# Refining an antibody Fv against an archaeal diadenosine tetraphosphate hydrolase

The starting design is an antibody Fv that sits against a helix and neighbouring loops of an archaeal diadenosine tetraphosphate hydrolase. All structures and binding outcomes here are computed predictions, with none measured in an assay.

Target sequence: MDNCLFCGIVEERIPAYKIYEDNKHIAILDIYPAVRGQSLVLPKKHHGSYVFEMKEDDYVALMVASRNVAKLTDDKLRSLRTCMVMEGMEVNHAHIKLYPIYEVLTNIASGTIDLNKYPGHINTKHGERMSESELEKVLVKFK

Starting design: VH: DVQLQQSGAELVRPGASVKLSCKASGYTLTNVFLHWVKQTPVHGLEWIGAILPEPGFTAYSQKFKGKATKTADKSSSTAYMELRSLTSEDSAVYYCTIPESDGDDEDYWGQGTLVTVSS VL: DIVMTQSPKSMSMSVGERVTLSCKASENVKDSLSWYQQKPEQSPKLLIYGASNRYTGVPDRFTGSGSATDFTLTLSSVQAEDLADYYCGQDLKWPYTFGAGTKLELK

Predicted starting complex, target first:
Amino acid sequence: MDNCLFCGIVEERIPAYKIYEDNKHIAILDIYPAVRGQSLVLPKKHHGSYVFEMKEDDYVALMVASRNVAKLTDDKLRSLRTCMVMEGMEVNHAHIKLYPIYEVLTNIASGTIDLNKYPGHINTKHGERMSESELEKVLVKFK
Amino acid sequence: DVQLQQSGAELVRPGASVKLSCKASGYTLTNVFLHWVKQTPVHGLEWIGAILPEPGFTAYSQKFKGKATKTADKSSSTAYMELRSLTSEDSAVYYCTIPESDGDDEDYWGQGTLVTVSS
Amino acid sequence: DIVMTQSPKSMSMSVGERVTLSCKASENVKDSLSWYQQKPEQSPKLLIYGASNRYTGVPDRFTGSGSATDFTLTLSSVQAEDLADYYCGQDLKWPYTFGAGTKLELK
């Protein structure tokens, strides 16, 4: 698709910070991250952004790729876990947003949650643009 | 050029098991679903299930759960399907296929394996 | 399971005639509908994918149309080599399901 941002990234016409690739998918760092290491997992082929209407082969493959990227992210960035969100409201190309979550406990024995670190939800509003040097620092962790 | 090459015809007794193979030459069986389809004159084409060889995921039609087991060997690009507790209703031609996906030029079918279950 | 209903079950035609085959899905499959040709002793061969797109090498006398639940395959001018069974199949959801087929014969 000529007018699709993500197709442009897949075809390398638009630069991106790629952290994962398989036969059918790539994952890239979000350049307006709400959390450090926030990423997007997307199929190389153009699909509409409402992932739940994808053909089942494509949907399952995307979910498996997303799980692989989430595990890779937790390993490389030392996150506690990674949250997964599908929105698709801005770019009409299927993608899964991944949000690494870091420490949320303030007391190991009681399991008490620090509400300043995790207020009970994921905020998917865009963060500030991250500098190229900061993005490279994150990218290096995946190499 | 890509080909799916299936194992040869099988003549087996009721109650036995058979393991069919499907080798992809010129194609890497990773991150793509390979499907198995049964064909009989009575029921036509029936989807058995699919396998995603890496990282490994399988799905089965409800009709074939317990009948069919699918595996794959990534290093040899070979998918396998075992059919167990064979009856005459399992006599069919079995195909492996990698179906076309949204304008990809990759729609491949194996040549089929005839399984005949005779008492 | 999505039921695919094909009609007619068979037809006899003369070379050069226009042929229309029908395929109806029991629920909306959007454009995730393929048409296959199968000749005796051969595996199915893809003709049309995404309801209306010709697969590589398929002659332009084959035209797919329709969406959602009602689909047709049209041969504008039947040739002798078109004698085969024709199947539709949906690939939107598992289990993939196929019609019972239409047998095309020359009289």
């Amino acid at each position: 698709m000529d007018n699709c941002l993500f197709c442009g990234i897949v075809e390398e016409r638009i630069p991106a910070y790629k952290i994962y690739e398989d036969n059918k998918h790539i994952a890239i760092l979000d350049i307006y991250p709400a959390v450090r290491g926030q990423s997007l997992v997307l199929p190389k082929k153009h699909h509409g952004s409402y992932v739940f209407e994808m053909k089942e082969d494509d949907y399952v493959a995307l979910m498996v790729a997303s799980r692989n990227v989430a595990k890779l992210t937790d390993d490389k960035l030392r996150s506690l876990r990674t949250c997964m969100v599908m929105e698709g409201m801005e770019v009409n190309h299927a993608h899964i947003k991944l949000y690494p979550i870091y420490e949320v406990l303030t007391n190991i024995a009681s399991g008490t949650i620090d509400l300043n670190k995790y207020p009970g939800h994921i905020n998917t509003k865009h963060g500030e643009r991250m500098s190229e040097s900061e993005l490279e620092k994150v990218l290096v962790k995946f190499k | 050029d890509v080909q799916l090459q299936q194992s040869g015809a099988e003549l087996v007794r009721p109650g036995a098991s058979v393991k069919l193979s499907c080798k992809a030459s010129g194609y890497t069986l990773t991150n793509v679903f390979l499907h198995w389809v049964k064909q009989t004159p009575v029921h036509g084409l029936e989807w058995i299930g699919a396998i995603l060889p890496e990282p490994g995921f399988t799905a089965y039609s409800q009709k074939f759960k317990g009948k069919a087991t699918k595996t794959a060997d990534k290093s040899s690009s070979t998918a396998y399907m075992e059919l167990r507790s064979l009856t005459s209703e399992d006599s069919a031609v079995y195909y492996c296929t990698i179906p076309e996906s949204d304008g990809d030029d990759e729609d491949y079918w194996g040549q089929g394996t005839l399984v005949t279950v005779s008492s | 399971d999505i039921v695919m209903t094909q009609s007619p079950k068979s037809m006899s035609m003369s070379v050069g005639e226009r042929v229309t085959l029908s395929c109806k899905a029991s629920e909306n499959v959007k454009d995730s509908l393929s048409w296959y040709q199968q000749k005796p002793e051969q595996s199915p061969k893809l003709l049309i994918y995404g309801a209306s797109n010709r697969y590589t090498g398929v002659p332009d006398r084959f035209t797919g149309s329709g969406s959602a639940t009602d689909f047709t395959l049209t041969l504008s001018s039947v040739q002798a080599e078109d004698l085969a069974d024709y199947y539709c199949g949906q690939d939107l959801k598992w289990p993939y399901t196929f019609g019972a087929g239409t047998k095309l014969e020359l009289k």

Binder residues are marked HC (heavy chain) or LC (light chain), and unmarked residues belong to the target. Numbering is sequential along each chain and follows no antibody scheme.

HC His35, LC Trp94 and LC Tyr96 hydrogen-bond to target Asp57, while LC Asp91 and HC Asp102 form salt bridges with Lys55. Along the helix, HC Phe33 and HC Phe57 lie against Val60, and HC Leu52 and HC Pro55 against Val64. CDR-H1 meets the stretch from Asp22 to Lys24. Each mutant is built on and compared with the best design so far, called the template.

## 1. HC Asp104→Ile/LC Ser32→Arg/LC Leu92→Pro

HC Asp104 rests against target Lys45, and LC Ser32 grazes Lys55. LC Leu92 leans on Lys55 and shares a backbone hydrogen bond with Glu56.

Under these changes, the interface is predicted to become far weaker, and no reliable pose emerges. Proline lacks an amide hydrogen and restricts the backbone, so it may disrupt the pairing with Glu56, while arginine could repel Lys55.

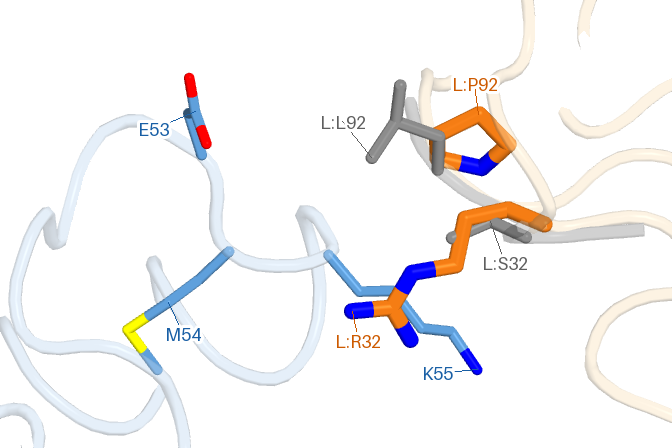
LC Leu92→Pro and LC Ser32→Arg beside target Glu53, Met54 and Lys55, with old side chains gray, new ones orange and target residues blue. Here and below, any dashes link polar atoms that lie close in one sampled model; the text follows the consensus of the predictions, so the two can differ.

## 2. HC His35→Gln/LC Leu92→Thr/LC Tyr96→Phe

HC His35 and LC Tyr96 both hydrogen-bond to target Asp57, and LC Leu92 contacts Lys55 and Glu56.

Following these changes, the Fv is expected to bind far more weakly. It cannot be placed with confidence. Altering several partners of Asp57 at once may leave that carboxylate poorly satisfied, though the lost leucine could matter too.

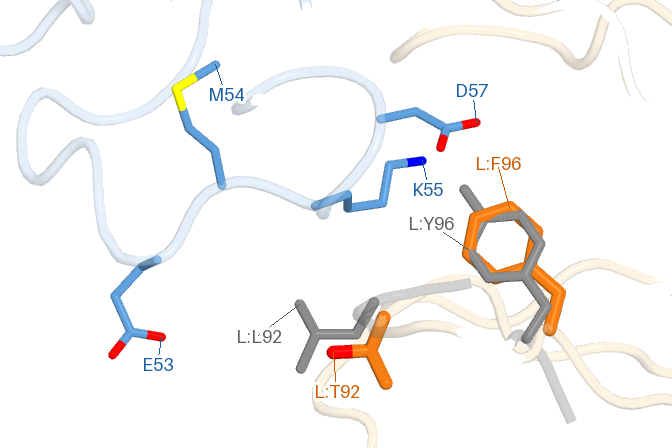
LC Leu92→Thr and LC Tyr96→Phe with target Glu53, Lys55 and Asp57.

## 3. HC Thr30→Leu/LC Ser32→Gly/LC Leu92→Lys

HC Thr30 hydrogen-bonds to target Asn23, while LC Ser32 and LC Leu92 flank Lys55.

This mutant is computed to be much looser than the template, with no dependable pose. A lysine beside Lys55 plausibly brings repulsion, and leucine at HC 30 has no hydroxyl to offer Asn23.

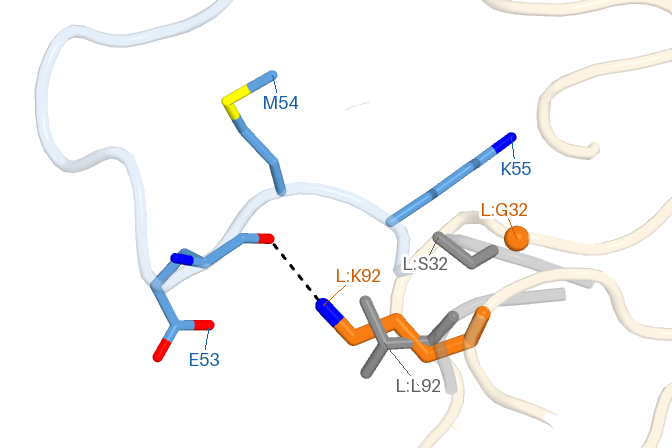
LC Leu92→Lys and LC Ser32→Gly near target Glu53, Met54 and Lys55.

## 4. HC Thr28→Asp/LC Lys30→Leu/LC Tyr96→Phe

HC Thr28 only brushes target Asn23. LC Lys30 hydrogen-bonds to the Glu53 backbone, and LC Tyr96 to Asp57.

In this mutant, interaction with the target is predicted to be favoured, and it becomes the template. HC Asp28 settles against Asn23 with a backbone hydrogen bond, while HC Thr30 loses its bonds there. Both new LC residues give up their predecessors' hydrogen bonds, so the contacts do not readily explain the gain. The tyrosine hydroxyl, at least, appears dispensable.

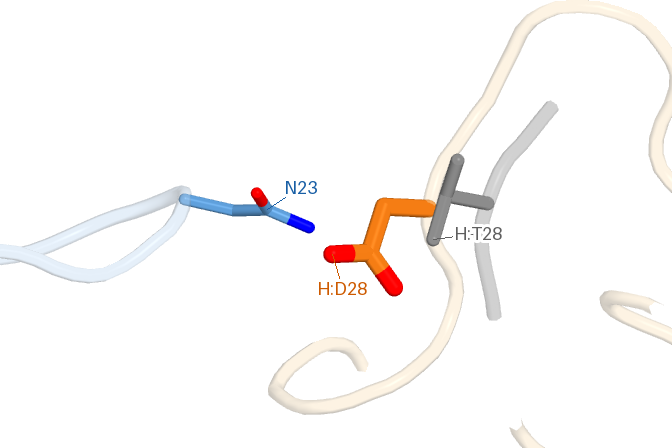
HC Thr28→Asp beside target Asn23.

## 5. HC Asp28→Gly/HC Phe33→Met/LC Asp91→Ile

HC Asp28 holds target Asn23, HC Phe33 covers Asp57 and Val60, and LC Asp91 pairs with the charge of Lys55.

The mutant is modelled as a compromised binder. Methionine keeps the ring's partners, but glycine scarcely reaches Asn23, and isoleucine touches Lys55 without balancing its charge. That lost salt bridge is a likely cost, apparently not repaid by new hydrogen bonds from HC Thr30 and HC Asn31.

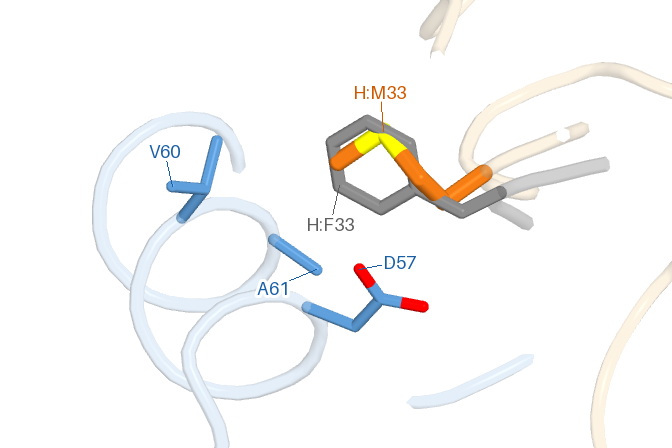
HC Phe33→Met against target Asp57, Val60 and Ala61.

## 6. HC Leu29→Phe/HC Phe33→Tyr/HC Glu100→Lys

HC Leu29 has no lasting target contact, HC Phe33 lies over Asp57 and Val60, and HC Glu100 skims Lys55.

With these changes, the predicted interface becomes far weaker, and the pose is uncertain. The added hydroxyl may not fit where the ring meets the helix, and reversing a charge near Lys55 could add repulsion.

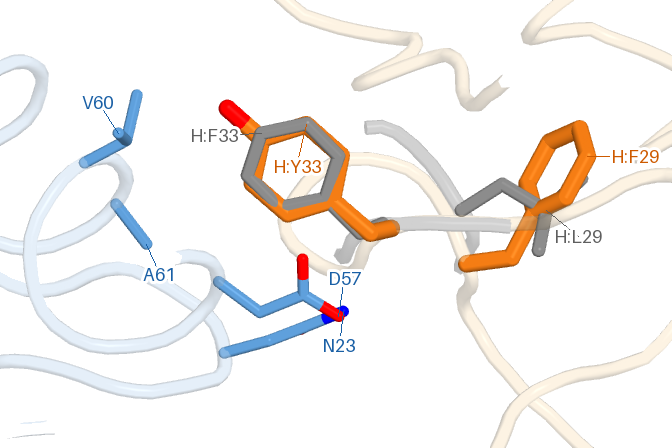
HC Phe33→Tyr and HC Leu29→Phe with target Asn23, Asp57, Val60 and Ala61.

## 7. HC Asn31→Arg/HC Phe33→His/HC Asp104→Glu

HC Asn31 contacts target Asp22, and HC Phe33 contacts Asp57 and Val60. In this template, HC Asp104 touches Lys45 and forms a salt bridge with Lys24.

After these changes, the Fv is predicted to bind more weakly. Arginine lies against Asn23, histidine keeps Asp57 but loses Val60, and the longer glutamate bridges to Lys45 instead of Lys24. HC Val32 also leaves Lys24. Poorer cover of Val60 and the release of Lys24 may both contribute.

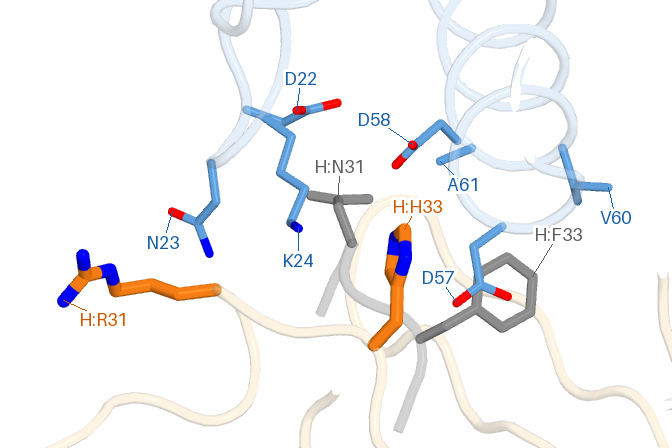
HC Phe33→His and HC Asn31→Arg with target Asp22, Asn23, Lys24, Asp57 and Val60.

## 8. HC Asp104→Trp/LC Ser32→Gln/LC Trp94→Asn

HC Asp104 pairs with target Lys24, and LC Ser32 touches Lys55. LC Trp94 spreads over Glu56 and Val60 and hydrogen-bonds to Glu56 and Asp57.

The prediction is a much looser binder than the template, without a trustworthy pose. Asparagine probably cannot replace the broad indole surface, and tryptophan at HC 104 offers Lys24 no opposite charge.

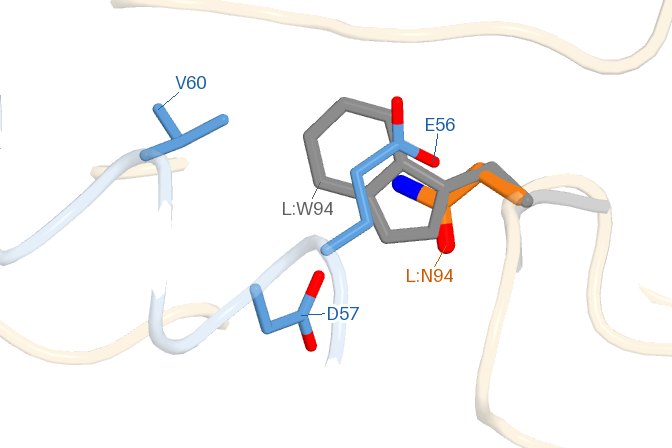
LC Trp94→Asn beside target Glu56, Asp57 and Val60.

## 9. HC Tyr27→His/HC Leu29→Phe/HC Thr30→Ile

HC Tyr27 and HC Thr30 lightly touch target Lys24 and Asn23, respectively, while HC Leu29 has no regular partner.

In this mutant, the computed interaction is essentially unaffected, so the template stays. The new side chains hardly engage the target, although HC Asn31 gains a hydrogen bond to the Asn23 backbone. These positions probably have little to lose in this template.

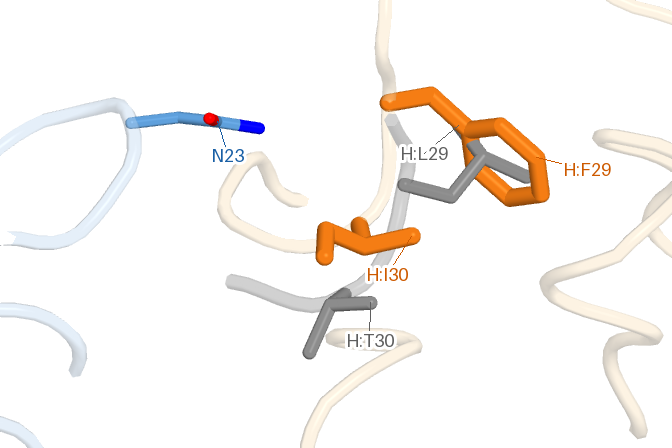
HC Thr30→Ile and HC Leu29→Phe near target Asn23.

## 10. HC Asp28→Thr/HC Pro55→Ala/HC Asp102→Gly

HC Asp28 bonds to target Asn23, and HC Pro55 rests on Val64. HC Asp102 hydrogen-bonds to His47 but sits near the like charge of Asp58.

The mutant is modelled as roughly equivalent to the template and is not kept. Threonine preserves the backbone bond, and alanine still meets Val64. Glycine sheds both a hydrogen bond and a repulsion, which may cancel.

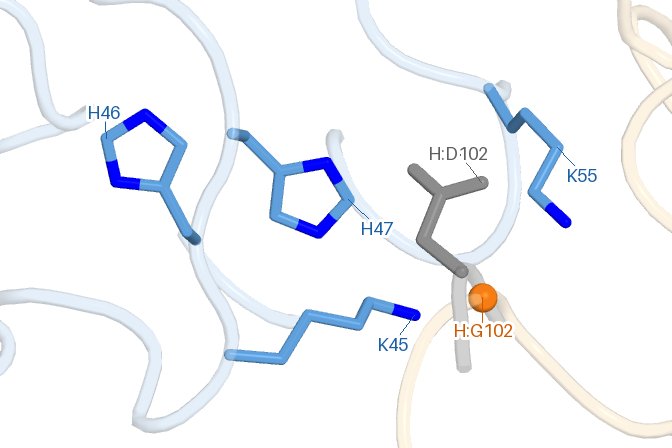
HC Asp102→Gly among target Lys45, His46, His47 and Lys55.

## 11. HC Asp102→Ser/LC Leu92→Gly/LC Phe96→Ser

HC Asp102 bonds to target His47, LC Leu92 pairs with the Glu56 backbone, and LC Phe96 just reaches Asp57.

Under these changes, the interface is expected to become far weaker, and no convincing pose remains. Since mutant 10 tolerates losing HC Asp102, suspicion falls on the light chain, where small residues may leave CDR-L3 too flexible and poorly supported.

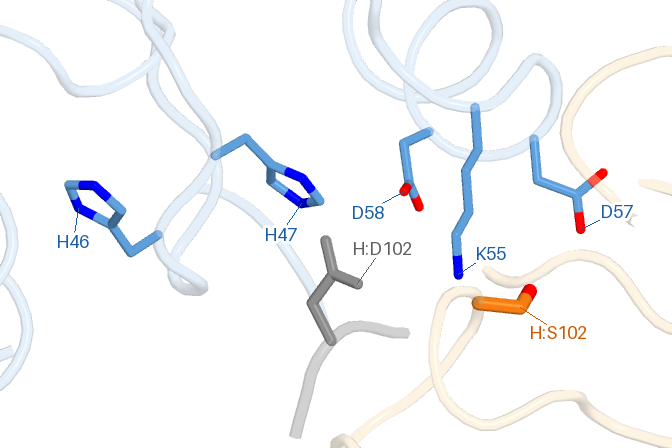
HC Asp102→Ser, laid onto the template's pose, with target His47, Lys55, Asp57 and Asp58.

## 12. HC Thr30→Ser/HC Asn31→Gly/HC Phe57→Asp

HC Thr30 grazes target Asn23, HC Asn31 leans on Asp22, and HC Phe57 lies against Val60.

Following these changes, the Fv is predicted to bind more strongly, and it becomes the template. HC Ser30 hydrogen-bonds to the Asn23 backbone through both its own backbone and its hydroxyl, and HC Tyr27 gains bonds to Asn23 and Lys24. HC Asp57 meets Val64 and forms a salt bridge with Arg67. Glycine may let CDR-H1 settle closer, but its effect cannot be separated from the new charge pair.

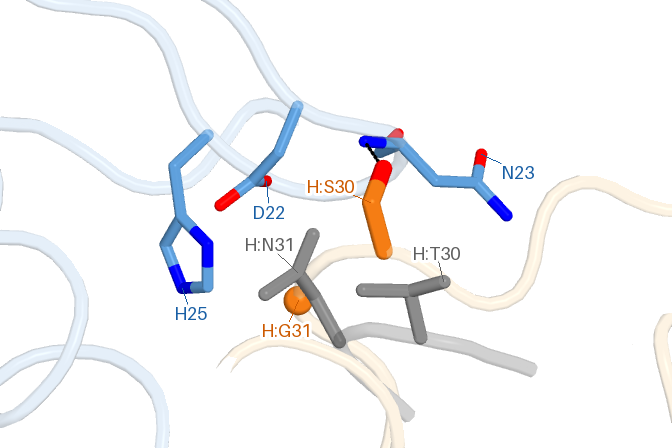
HC Asn31→Gly and HC Thr30→Ser beside target Asp22, Asn23 and His25.

## 13. HC Tyr27→Asp/HC Asp57→Thr/LC Leu92→Trp

HC Tyr27 bonds to target Asn23 and Lys24, HC Asp57 pairs with Arg67, and LC Leu92 contacts Lys55 and Glu56.

This mutant is computed to be looser than the template. Tryptophan keeps the backbone bond and spreads across Glu53, Met54 and Lys55, but the tyrosine's hydrogen bonds and the Arg67 bridge disappear. The extra surface seemingly fails to repay those polar losses.

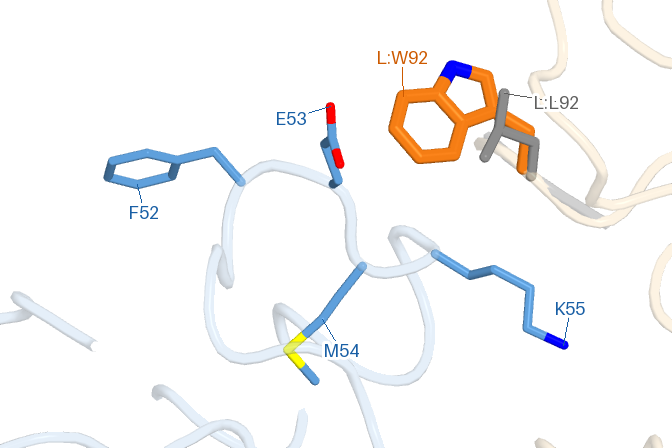
LC Leu92→Trp with target Phe52, Glu53, Met54 and Lys55.

## 14. HC Phe33→Tyr/LC Asp91→Gly/LC Leu92→Phe

HC Phe33 covers target Asp57, Val60 and Ala61. LC Asp91 forms a salt bridge with Lys55, which LC Leu92 also touches.

Here, interaction is predicted to be strongly disfavoured, and the Fv finds no reliable position. Tyrosine at HC 33 echoes mutant 6, and the missing LC carboxylate echoes mutant 5. Both are plausible causes, though neither is tested alone.

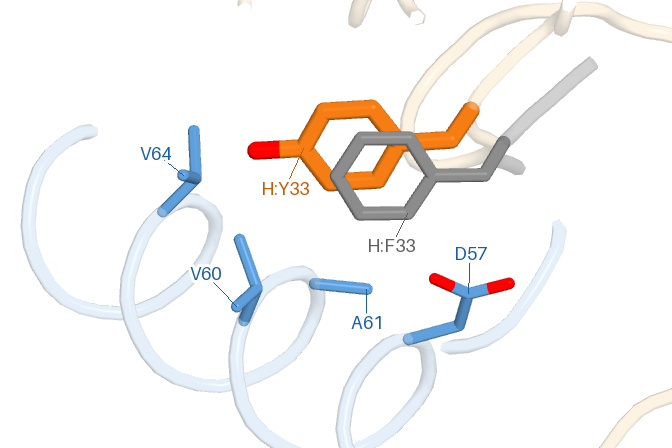
HC Phe33→Tyr against target Asp57, Val60, Ala61 and Val64.

## 15. HC Pro55→Ala/HC Pro99→Arg/HC Ser101→Asp

HC Pro55 rests on target Val64, HC Pro99 makes no consistent contact, and HC Ser101 hydrogen-bonds to Asp58.

The mutant is modelled as an improved binder and becomes the template. HC Arg99 forms salt bridges with target Asp57 and Asp58, HC Asp101 lies against Lys45, and HC Ala55 only skims the helix. HC Asp102 loses its His47 contact and its repulsion with Asp58. The new bridges probably outweigh having HC Arg99 near Lys55 and HC Asp101 near Asp58.

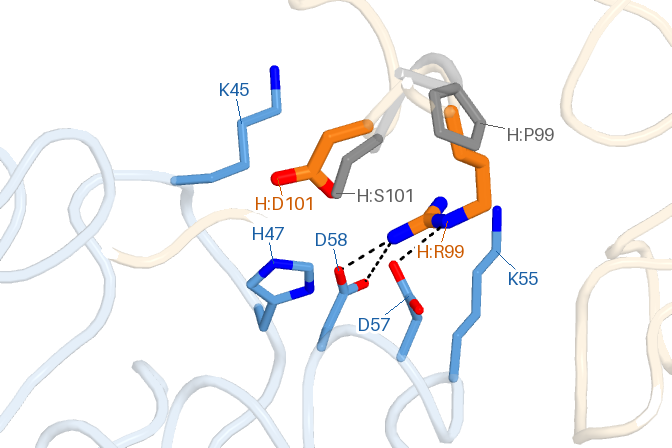
HC Ser101→Asp and HC Pro99→Arg with target Lys45, Lys55, Asp57 and Asp58.

## 16. HC Gly31→Asp/HC Arg99→Ser/HC Asp104→Gly

HC Gly31 lightly touches target Asp22, Lys24, His25 and Ala61. HC Arg99 bridges to Asp57 and Asp58, and HC Asp104 to Lys24.

With these changes, the computed interface becomes far weaker, leaving no credible pose. Serine and glycine cannot maintain the salt bridges, and aspartate at HC 31 may be both crowded and repelled by Asp22.

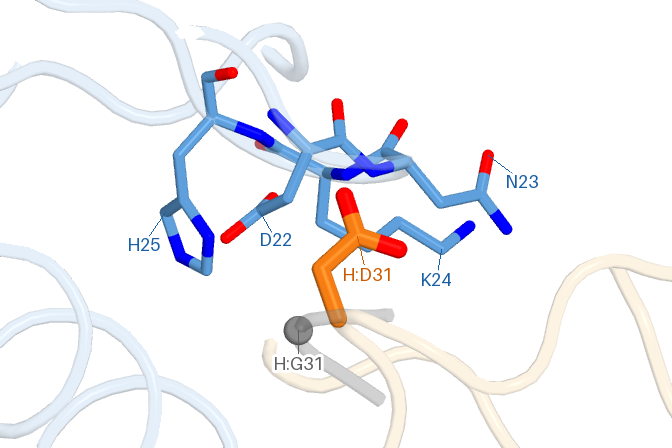
HC Gly31→Asp, laid onto the template's pose, with target Asp22, Asn23, Lys24 and His25.

## 17. HC Asp28→Met/HC Ala55→Gly/HC Asp102→His

HC Asp28 holds target Asn23, and HC Ala55 brushes Val64 and Arg67. HC Asp102 now makes a backbone hydrogen bond to Lys45 and a salt bridge with Lys55.

After these changes, the Fv is expected to bind far more weakly. Methionine retains the Asn23 contacts, but glycine leaves the target, histidine makes only glancing contacts, and HC Asp104 loses its bridge to Lys24. Disrupted charge pairing in CDR-H3 is a likely cause. HC Asp102, dispensable in mutant 10, may matter more in the remodelled loop.

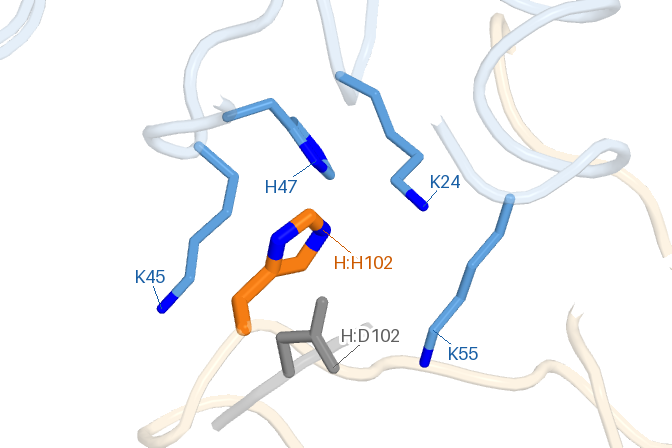
HC Asp102→His among target Lys24, Lys45, His47 and Lys55.

## The best design and what the target wants

Mutant 15 is the best design, predicted to bind far better than the start. It combines the changes from mutants 4, 12 and 15: HC Thr28→Asp/Thr30→Ser/Asn31→Gly/Pro55→Ala/Phe57→Asp/Pro99→Arg/Ser101→Asp and LC Lys30→Leu/Tyr96→Phe.

Final design: VH: DVQLQQSGAELVRPGASVKLSCKASGYDLSGVFLHWVKQTPVHGLEWIGAILPEAGDTAYSQKFKGKATKTADKSSSTAYMELRSLTSEDSAVYYCTIREDDGDDEDYWGQGTLVTVSS VL: DIVMTQSPKSMSMSVGERVTLSCKASENVLDSLSWYQQKPEQSPKLLIYGASNRYTGVPDRFTGSGSATDFTLTLSSVQAEDLADYYCGQDLKWPFTFGAGTKLELK

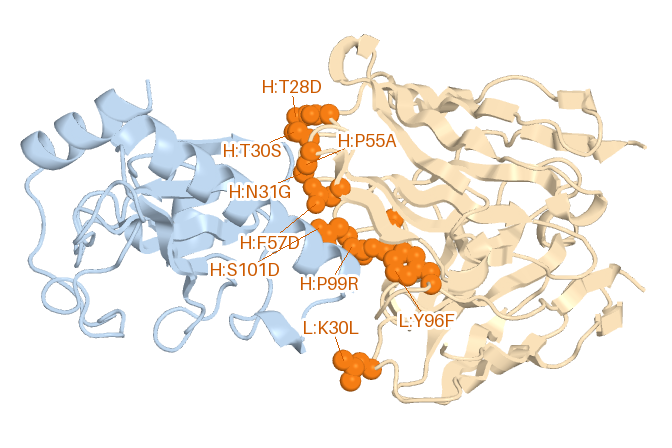
The whole final complex, with the target pale blue, the binder pale orange and side chains that differ from the start as orange spheres.

Because changes come in groups, each position's role is an inference. The predictions favour charges matched locally: arginine at HC 99 facing target Asp57 and Asp58, and carboxylates facing the surrounding basic residues. LC Asp91 and HC Asp102 serve Lys55, HC Asp104 and HC Glu106 serve Lys24, and HC Asp57 serves Arg67.

Along the helix, they favour keeping the nonpolar surfaces of HC Phe33, HC Leu52 and LC Trp94, with HC His35 bonding to target Asp57 and LC Leu92 pairing with the Glu56 backbone. Near Asn23, they favour small residues, HC Ser30 and HC Gly31, together with backbone hydrogen bonding.

The predictions argue against replacing HC Phe33 or LC Leu92, shrinking the CDR-L3 aromatics, putting a charged side chain at HC 31, or trading established salt bridges for bulk.